The target is a YxcD family protein from Alicyclobacillus.

Target sequence: MFGRNRRDFELSEPDIADACCDFIANRLGCMPQDVLVQLTFSDEDGFGAEITVRGIREKPMQQLDLIDAIQEYVADRDRFRGGDSGVTHVELQFAEHRGVYAIVQFL

Starting nanobody, numbered sequentially along the chain: QVQLVESGGGLVQAGGSLRLSCAASGRTEGIKLMGWFRQAPGKEREFVAVVGWFSGFTDYAHSVKGRFTISRDNAKNTVYLQMNSLKPEDTAVYYCAVAGYNPDYERYLYWGQGTQVTVSS

In silico complex, binder last:
């Protein structure tokens, strides 16, 4: 890390849910709007998401799936604004008043 | 197919304000991002602002942050750019852009034809 303007930013729960919709839609060959996502966190199980596609429950997302979805989502945003899709570090967080959110850093 | 109709450009004095609109029509159910770019004479097109269609996130080019505000009206499939404290260097053709997915889950990026903004001193 040298000489670059590195910025942390946060993804809100709606951002993460949107990222998950894109992730699942891409893998199942459907539209993101067909996907319903409920983010989850517990001390026992960690971070995840319950997934429903057109009323049918699908395999839940695990923490590594969430990280992958967020990385893809951020890369897409970065390309839209003309950036290079650089490597990101993602930390999932939970706070009672915020729900699930993520801290993202370009490396 | 998504069609974009831009409006609101014009001539304005430095320090003034202007509001651009961009309405999307056609197959709009797949829209993920809408935003604005601009191109000044002799320069390459540059990013101005973007809004996430569902999450509502916004992001701005450094040169316009604090002066420009992007917003959306999902019911009208319309994005707005409120431009305040305009400077002569903001003079450019402003382009609306939309990114999203076709029903076959193919990624798209469409551009409007542009609207001229001229800021006089």
């Amino acid at each position: 890390m040298f000489g670059r303007n590195r910025r942390d930013f946060e993804l809100s729960e709606p951002d993460i849910a949107d990222a998950c919709c894109d992730f699942i839609a891409n893998r199942l060959g459907c539209m993101p709007q067909d996907v319903l996502v409920q983010l989850t966190f517990s001390d026992e199980d960690g971070f995840g998401a319950e997934i429903t596609v057109r009323g049918i429950r699908e395999k839940p997302m695990q923490q590594l799936d969430l990280i992958d979805a967020i990385q893809e989502y951020v890369a897409d945003r970065d390309r839209f604004r003309g950036g290079d899709s650089g490597v990101t570090h993602v930390e999932l967080q939970f706070a009672e008043h915020r729900g699930v959110y993520a801290i993202v850093q370009f490396l | 197919q998504v069609q974009l109709v831009e409006s609101g450009g014009g001539l304005v004095q430095a320090g003034g304000s202007l509001r651009l609109s961009c309405a999307a029509s056609g197959r709009t159910e797949g829209i993920k991002l809408m935003g604005w770019f601009r191109q000044a004479p002799g320069k390459e097109r540059e990013f101005v602002a973007v809004v996430g269609w569902f999450s509502g996130f916004t992001d701005y080019a450094h040169s316009v942050k604090g002066r420009f505000t992007i917003s959306r009206d999902n019911a009208k499939n319309t994005v707005y750019l409120q431009m305040n404290s305009l400077k002569p260097e903001d003079t450019a053709v402003y382009y609306c852009a939309v990114a999203g997915y076709n029903p076959d889950y193919e990624r798209y990026l469409y551009w409007g034809q542009g609207t001229q903004v001229t800021v006089s001193s």

Every structure and outcome here reflects a computed view of the interface, not a laboratory measurement.

Step 1 makes Y101L in CDR3 of the starting design, our first parent, where Y101 rests against target M31 and P32. Our calculations indicate that the mutation strongly disfavors complex formation. No reliable binding mode emerges, which suggests that a branched leucine cannot replace the flat aromatic ring.

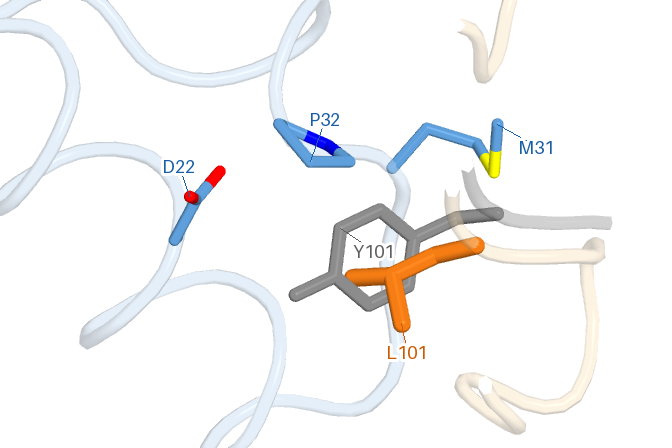
Y101L is overlaid on the parent's pose near target D22, M31 and P32, with the old side chain gray, the new one orange and target residues blue. Dashes in these pictures mark polar contacts in a single prediction; some don't hold up in repeat predictions, and the text doesn't count them.

Step 2 tries D59G/Y101D. D59 in CDR2 forms a salt bridge with target R81, while Y101 meets target M31 and P32. As a result of the pair, much predicted affinity is lost. The nanobody cannot be placed with confidence. Removing the bridge, or swapping a ring for a carboxylate near target D22, could each be responsible.

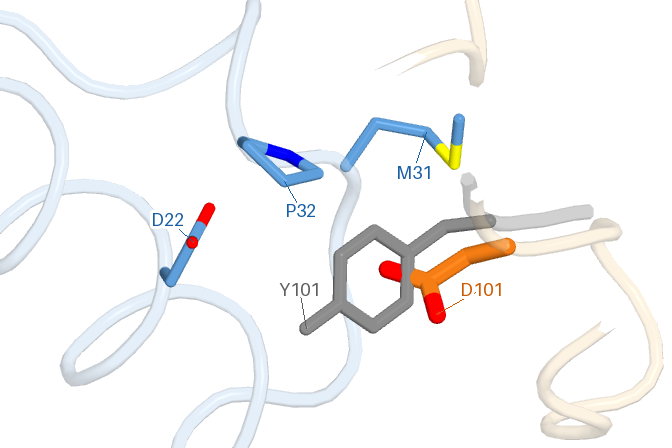
Y101D is overlaid on the parent's pose beside target D22, M31 and P32.

Step 3 changes CDR3 with N102R/P103S/Y105D. N102 and P103 only graze target M31, whereas Y105 lies against target A25, N26 and P32 and hydrogen-bonds to the backbone of D22 and N26. The combination is predicted to weaken binding greatly. With no dependable complex to inspect, losing the tyrosine's contacts or the proline's rigidity are only possible explanations.

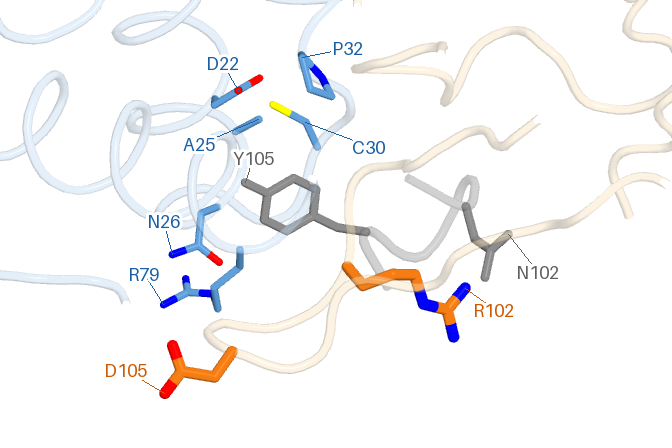
Y105D and N102R are overlaid on the parent's pose near target D22, N26, P32 and R79.

Step 4 makes L33I/Y105S/R107S. L33 in CDR1 touches target F80, Y105 covers the patch around target N26, and R107 in CDR3 forms a salt bridge with target D76. This set sharply weakens modelled affinity. No convincing pose remains, and with several contact sites altered together, no single mutation can take the blame.

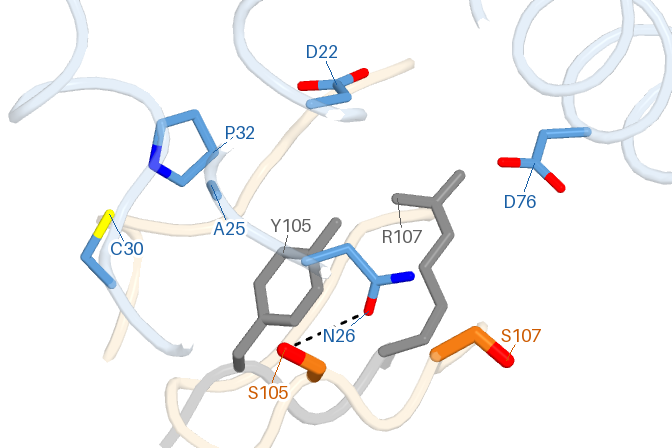
Y105S and R107S are shown with target D22, N26, P32 and D76.

Step 5 tests Y105W alone, replacing the tyrosine that bonds to the target backbone at D22 and N26. The short version of the prediction: likely worse binding. The tryptophan touches target D22, N26 and P32 and hydrogen-bonds to N26, while binder Y101 gains a bond to target D76. The bond to the D22 backbone is gone, however, and the larger ring may fit this patch less comfortably.

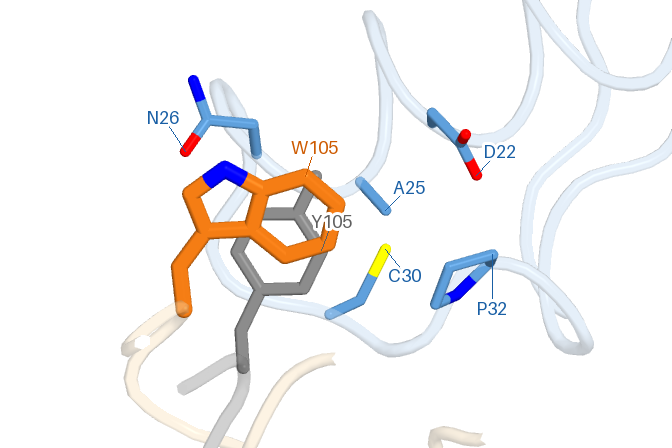
Y105W is shown with target D22, A25, N26, C30 and P32.

Step 6 introduces L33M/F57W. L33 contacts target F80, and F57 in CDR2 leans on target R77. The computed consequence is strengthened binding, and this design becomes the parent. M33 reaches target D76 and R77 as well as F80, W57 keeps R77 and hydrogen-bonds to target Y73, and binder F54 now meets target D18. Flexible methionine plausibly follows the helix surface better, and the indole offers an NH that phenylalanine lacks, but their shares cannot be separated.

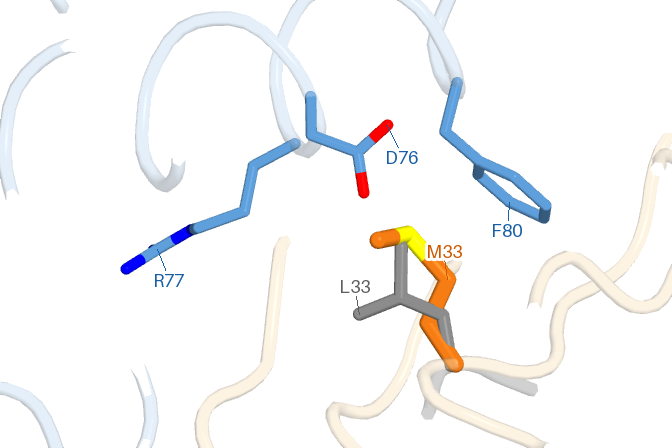
L33M is shown with target D76, R77 and F80.

Step 7 tries N102D/R107Y, altering a residue that brushes target M31 and the arginine paired with target D76. Calculations indicate that the pair disfavors complex formation. D102 finds no lasting partner, and Y107 lies against target R79. Binder Y101 gains contact with target D76, but K32 loses its bridge to target D18, and S55 its packing against target P14 and D15. Making the binder more negative against an acidic surface probably contributes.

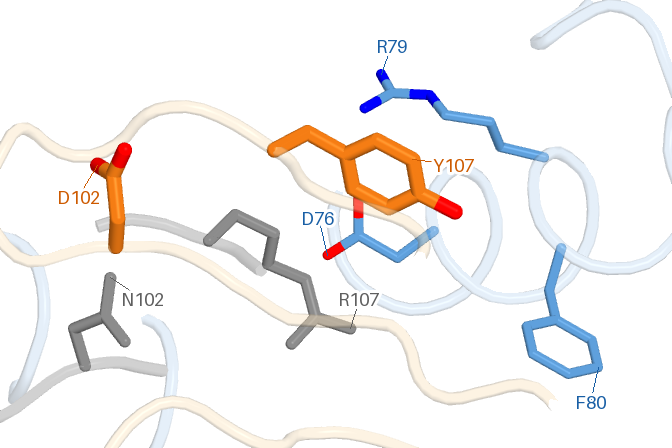
R107Y and N102D are shown with target D76, R79 and F80.

Step 8 makes N102G/Y105G/L109K in CDR3. In this parent, N102 skims target M31, Y105 only lightly touches target A25, N26 and C30, and L109 sits against target F80. As a result of these mutations, predicted affinity is gained, and all three are carried forward in the new parent.

The G105 backbone hydrogen-bonds to target N26 and to the backbone of C30, while G102 remains peripheral. K109 still lies along target F80 and also bonds to its backbone. Binder Y101, P103 and R107 gain contacts with target D76, M31 and E72, respectively, although S55 loses its packing and W57 its hydrogen bond. Glycine may let the loop settle closer, and lysine offers both a nonpolar stem and a polar tip, but neither effect is isolated.

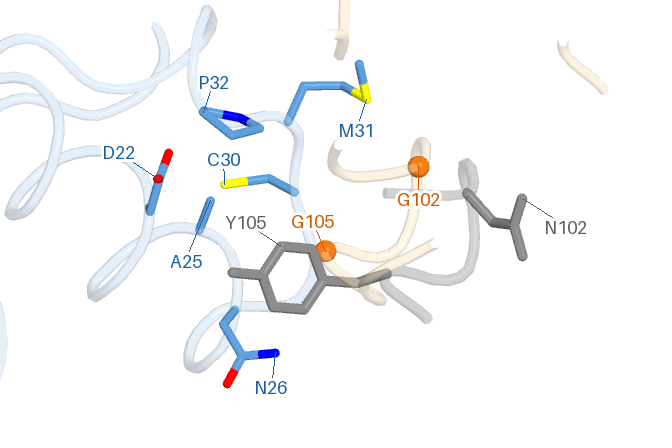
Y105G and N102G are shown with target A25, N26, C30 and M31.

Step 9 tests G35L, at a CDR1 glycine just within reach of target F80. It is predicted to weaken binding severely, and no trustworthy pose is found. Several binder side chains surround F80, so the absence of one at position 35 probably leaves the space that the ring needs.

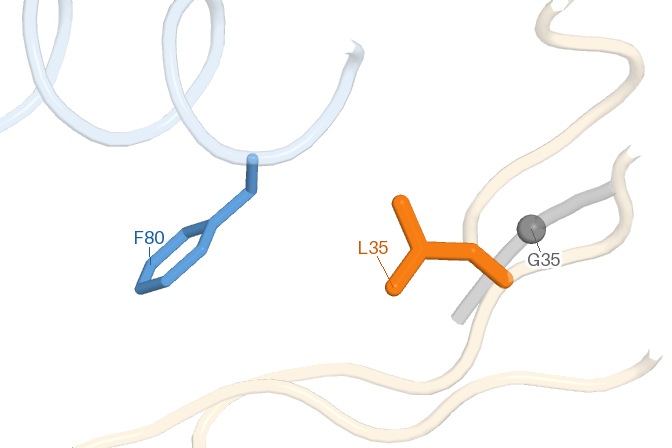
G35L is shown beside target F80.

Step 10 makes M33A/G105D. M33 spans target D76, R77 and F80, and the G105 backbone bonds to target N26 and C30. The pair greatly weakens expected affinity, leaving no well-defined complex. Alanine may leave a gap beside F80, and aspartate may strain the loop; either could account for the loss.

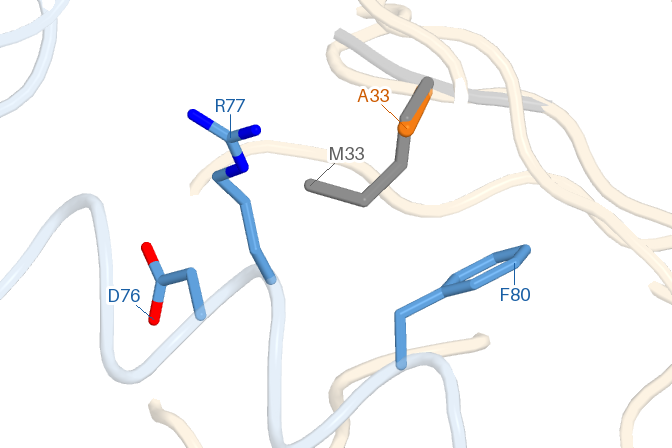
M33A is overlaid on the parent's pose with target D76, R77 and F80.

Step 11 tries M33D/F54H, replacing the same methionine and the CDR2 ring that rests on target D18. In short, the prediction is much worse binding. D33 still touches target R77 and F80 and even forms a salt bridge with R77, but H54 has no stable contact. Binder F47 also loses target F80, among other lost contacts. A new bridge apparently cannot offset reduced packing and the cost of stripping water from a carboxylate.

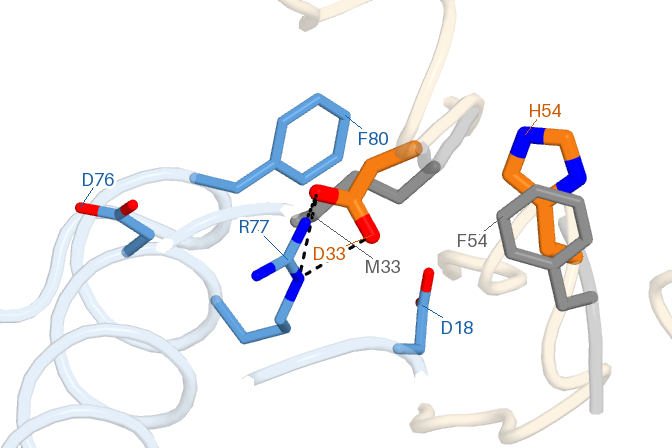
M33D and F54H are shown with target D18, D76, R77 and F80.

Step 12 introduces G30D in CDR1, where the glycine grazes target M31 and Q33. The modelled consequence is greatly weakened binding. D30 presses against M31 and W57 regains its bond to target Y73, but binder K32, Y101 and P103 lose contacts with target D22, D76 and M31, respectively. The added side chain may push neighboring loops out of place.

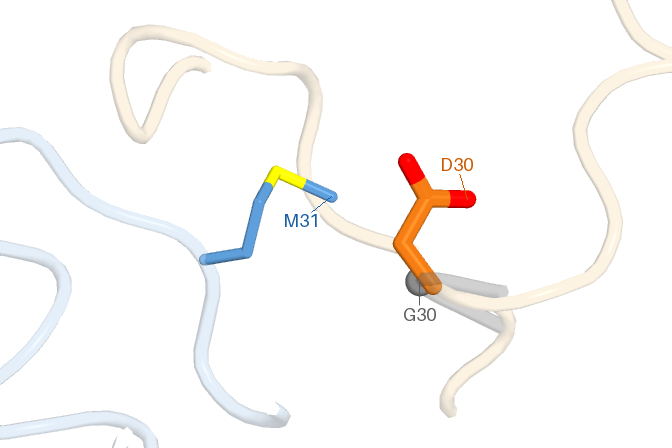
G30D is shown beside target M31.

Step 13 reverses a charge with R107D. R107 bridges target E72 and D76, while also lying near the positive target R79. Our calculations indicate that the reversal strongly disfavors the complex. D107 now sits near the like-charged D76. Binder K32 abandons its bridges to target D18 and D22 for D76, and F54 loses target D18, suggesting that local repulsion shifts the wider interface.

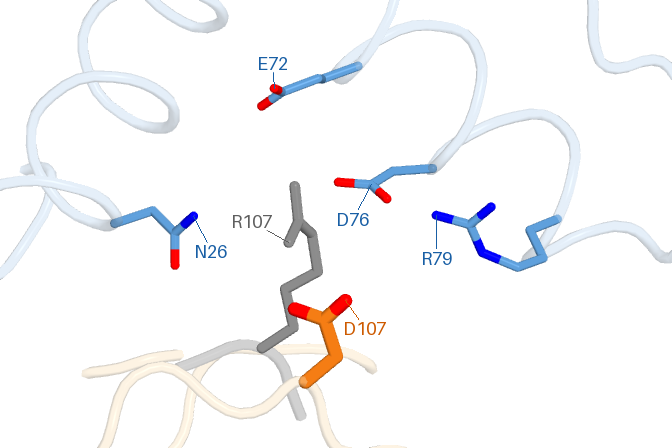
R107D is shown with target N26, E72, D76 and R79.

Step 14 tests G105K, at the glycine whose backbone bonds to target N26 and C30. As a result, predicted affinity is lost. K105 touches target G29 in place of those bonds. Binder S55 and W57 gain bonds to target Y73, but K32 loses its bridge to target D18, and Y101 its packing against target D22 and P32. A long side chain probably prevents the loop's close approach.

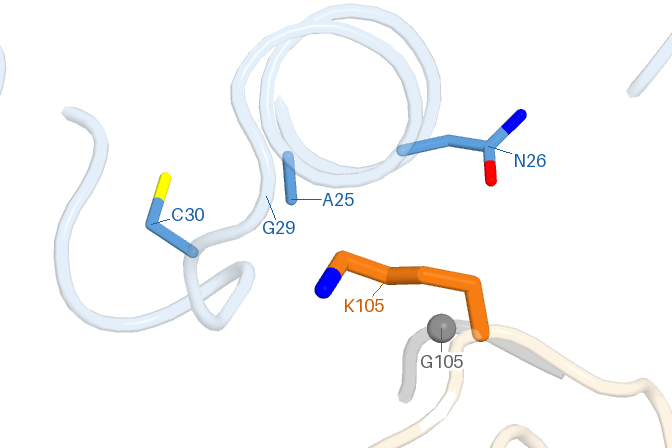
G105K is shown near target A25, N26, G29 and C30, with the parent overlaid on the new pose.

Step 15 makes G35V/F54K. G35 borders target F80, and F54 lies against target D18. The pair is predicted to weaken binding drastically, and no credible pose results. Lysine might seem a natural partner for D18, but its effect cannot be separated from that of valine, which may crowd F80 as proposed for leucine in step 9.

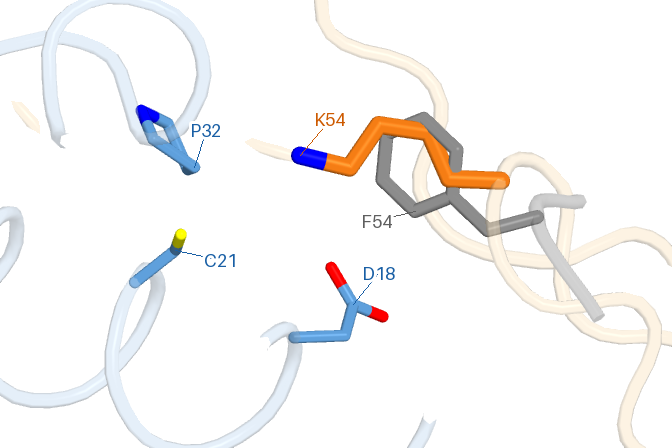
F54K is shown with target D18, C21 and P32.

Step 16 removes a hydroxyl with Y101F. In this parent, Y101 touches target D22 and P32 and hydrogen-bonds to target D76. The mutation improves predicted affinity, and the variant becomes the parent. F101 keeps the packing without the hydrogen bond, so the contacts alone do not explain the gain. Perhaps burying the hydroxyl costs more than its bond repays.

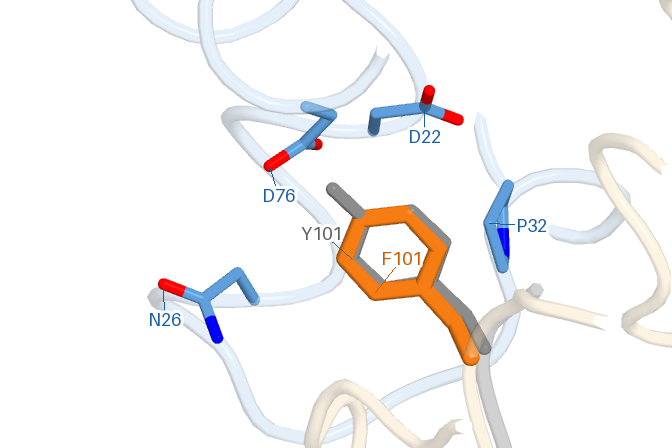
Y101F is shown with target D22, N26, P32 and D76.

Step 17 tries E29D/G102A. E29 in CDR1 skims target M31 and Q33, and G102 skims target C30 and M31. The short version: likely no change in computed binding, so the parent stays. D29 gains a hydrogen bond to Q33, and A102 remains marginal. These edge positions seem to tolerate small changes, and an exposed hydrogen bond may add little because water competes for it.

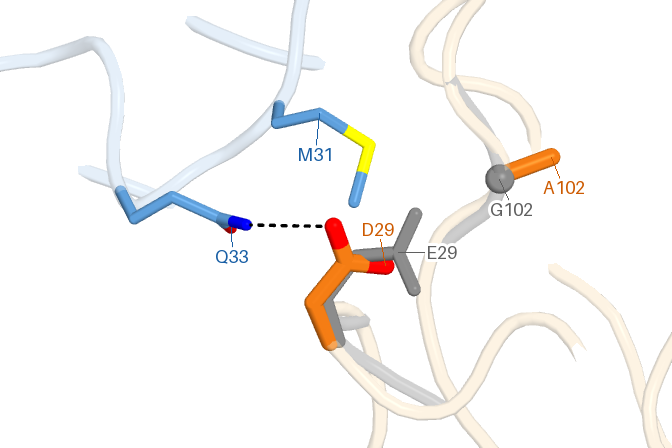
E29D and G102A are shown with target M31 and Q33.

Step 18 applies R107D to the parent carrying F101, in which R107 still bridges target E72 and D76. The predicted consequence is greatly weakened binding. As in step 13, D107 lies near target D76, and binder K32 leaves target D18 and D22 for D76. The repetition supports the inference that this acidic patch suits a positive partner.

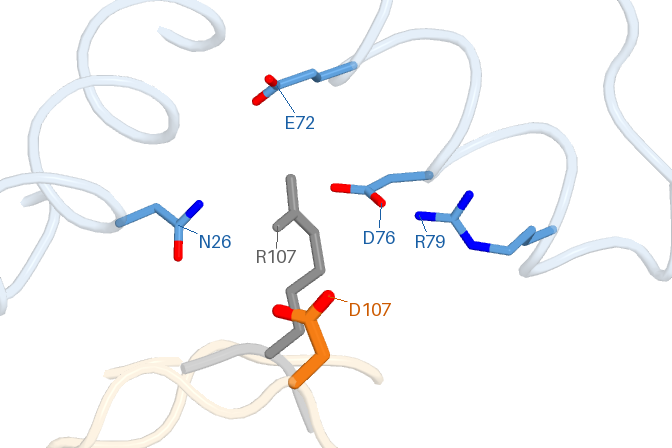
R107D is shown in the F101 background with target N26, E72, D76 and R79.

The best design overall comes from step 16 and carries L33M/F57W/Y101F/N102G/Y105G/L109K. It is predicted to bind far better than the starting nanobody, with a confidently modelled interface.

Final sequence: QVQLVESGGGLVQAGGSLRLSCAASGRTEGIKMMGWFRQAPGKEREFVAVVGWFSGWTDYAHSVKGRFTISRDNAKNTVYLQMNSLKPEDTAVYYCAVAGFGPDGERYKYWGQGTQVTVSS

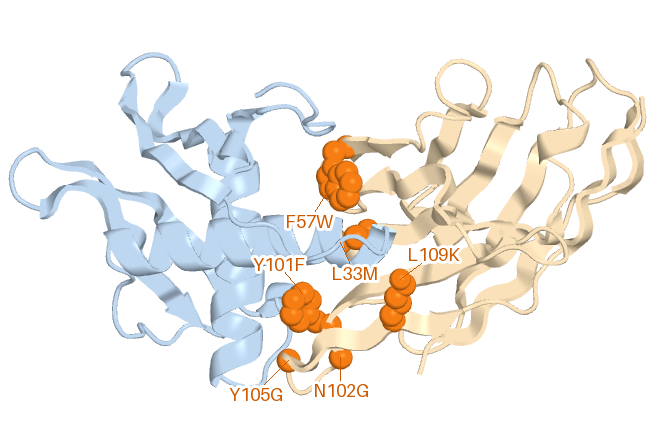
The final complex is shown with the target pale blue, the binder pale orange and side chains that differ from the start as orange spheres.

Against this target, the predictions favor a nonpolar cradle for target F80, built from binder M33, A97, A99, V50, framework F37 and F47, and the stem of K109, with G35 leaving room. Around it they favor complementary charges: binder K32 against target D18 and D22, R107 against target E72 and D76, and D59 against target R81. They also favor an aromatic ring at binder position 101, preferably phenylalanine, against target D22 and P32, and glycine at 105, whose backbone can reach target N26. Binder F54 and W57 supply rings against target D18 and R77, though neither is tested alone.

The predictions argue against leucine at binder position 101, aspartate at 30 or 107, added bulk at 35, and tryptophan or lysine at 105. Small or acidic residues at 33 also look unfavorable, although that evidence comes only from combined mutations.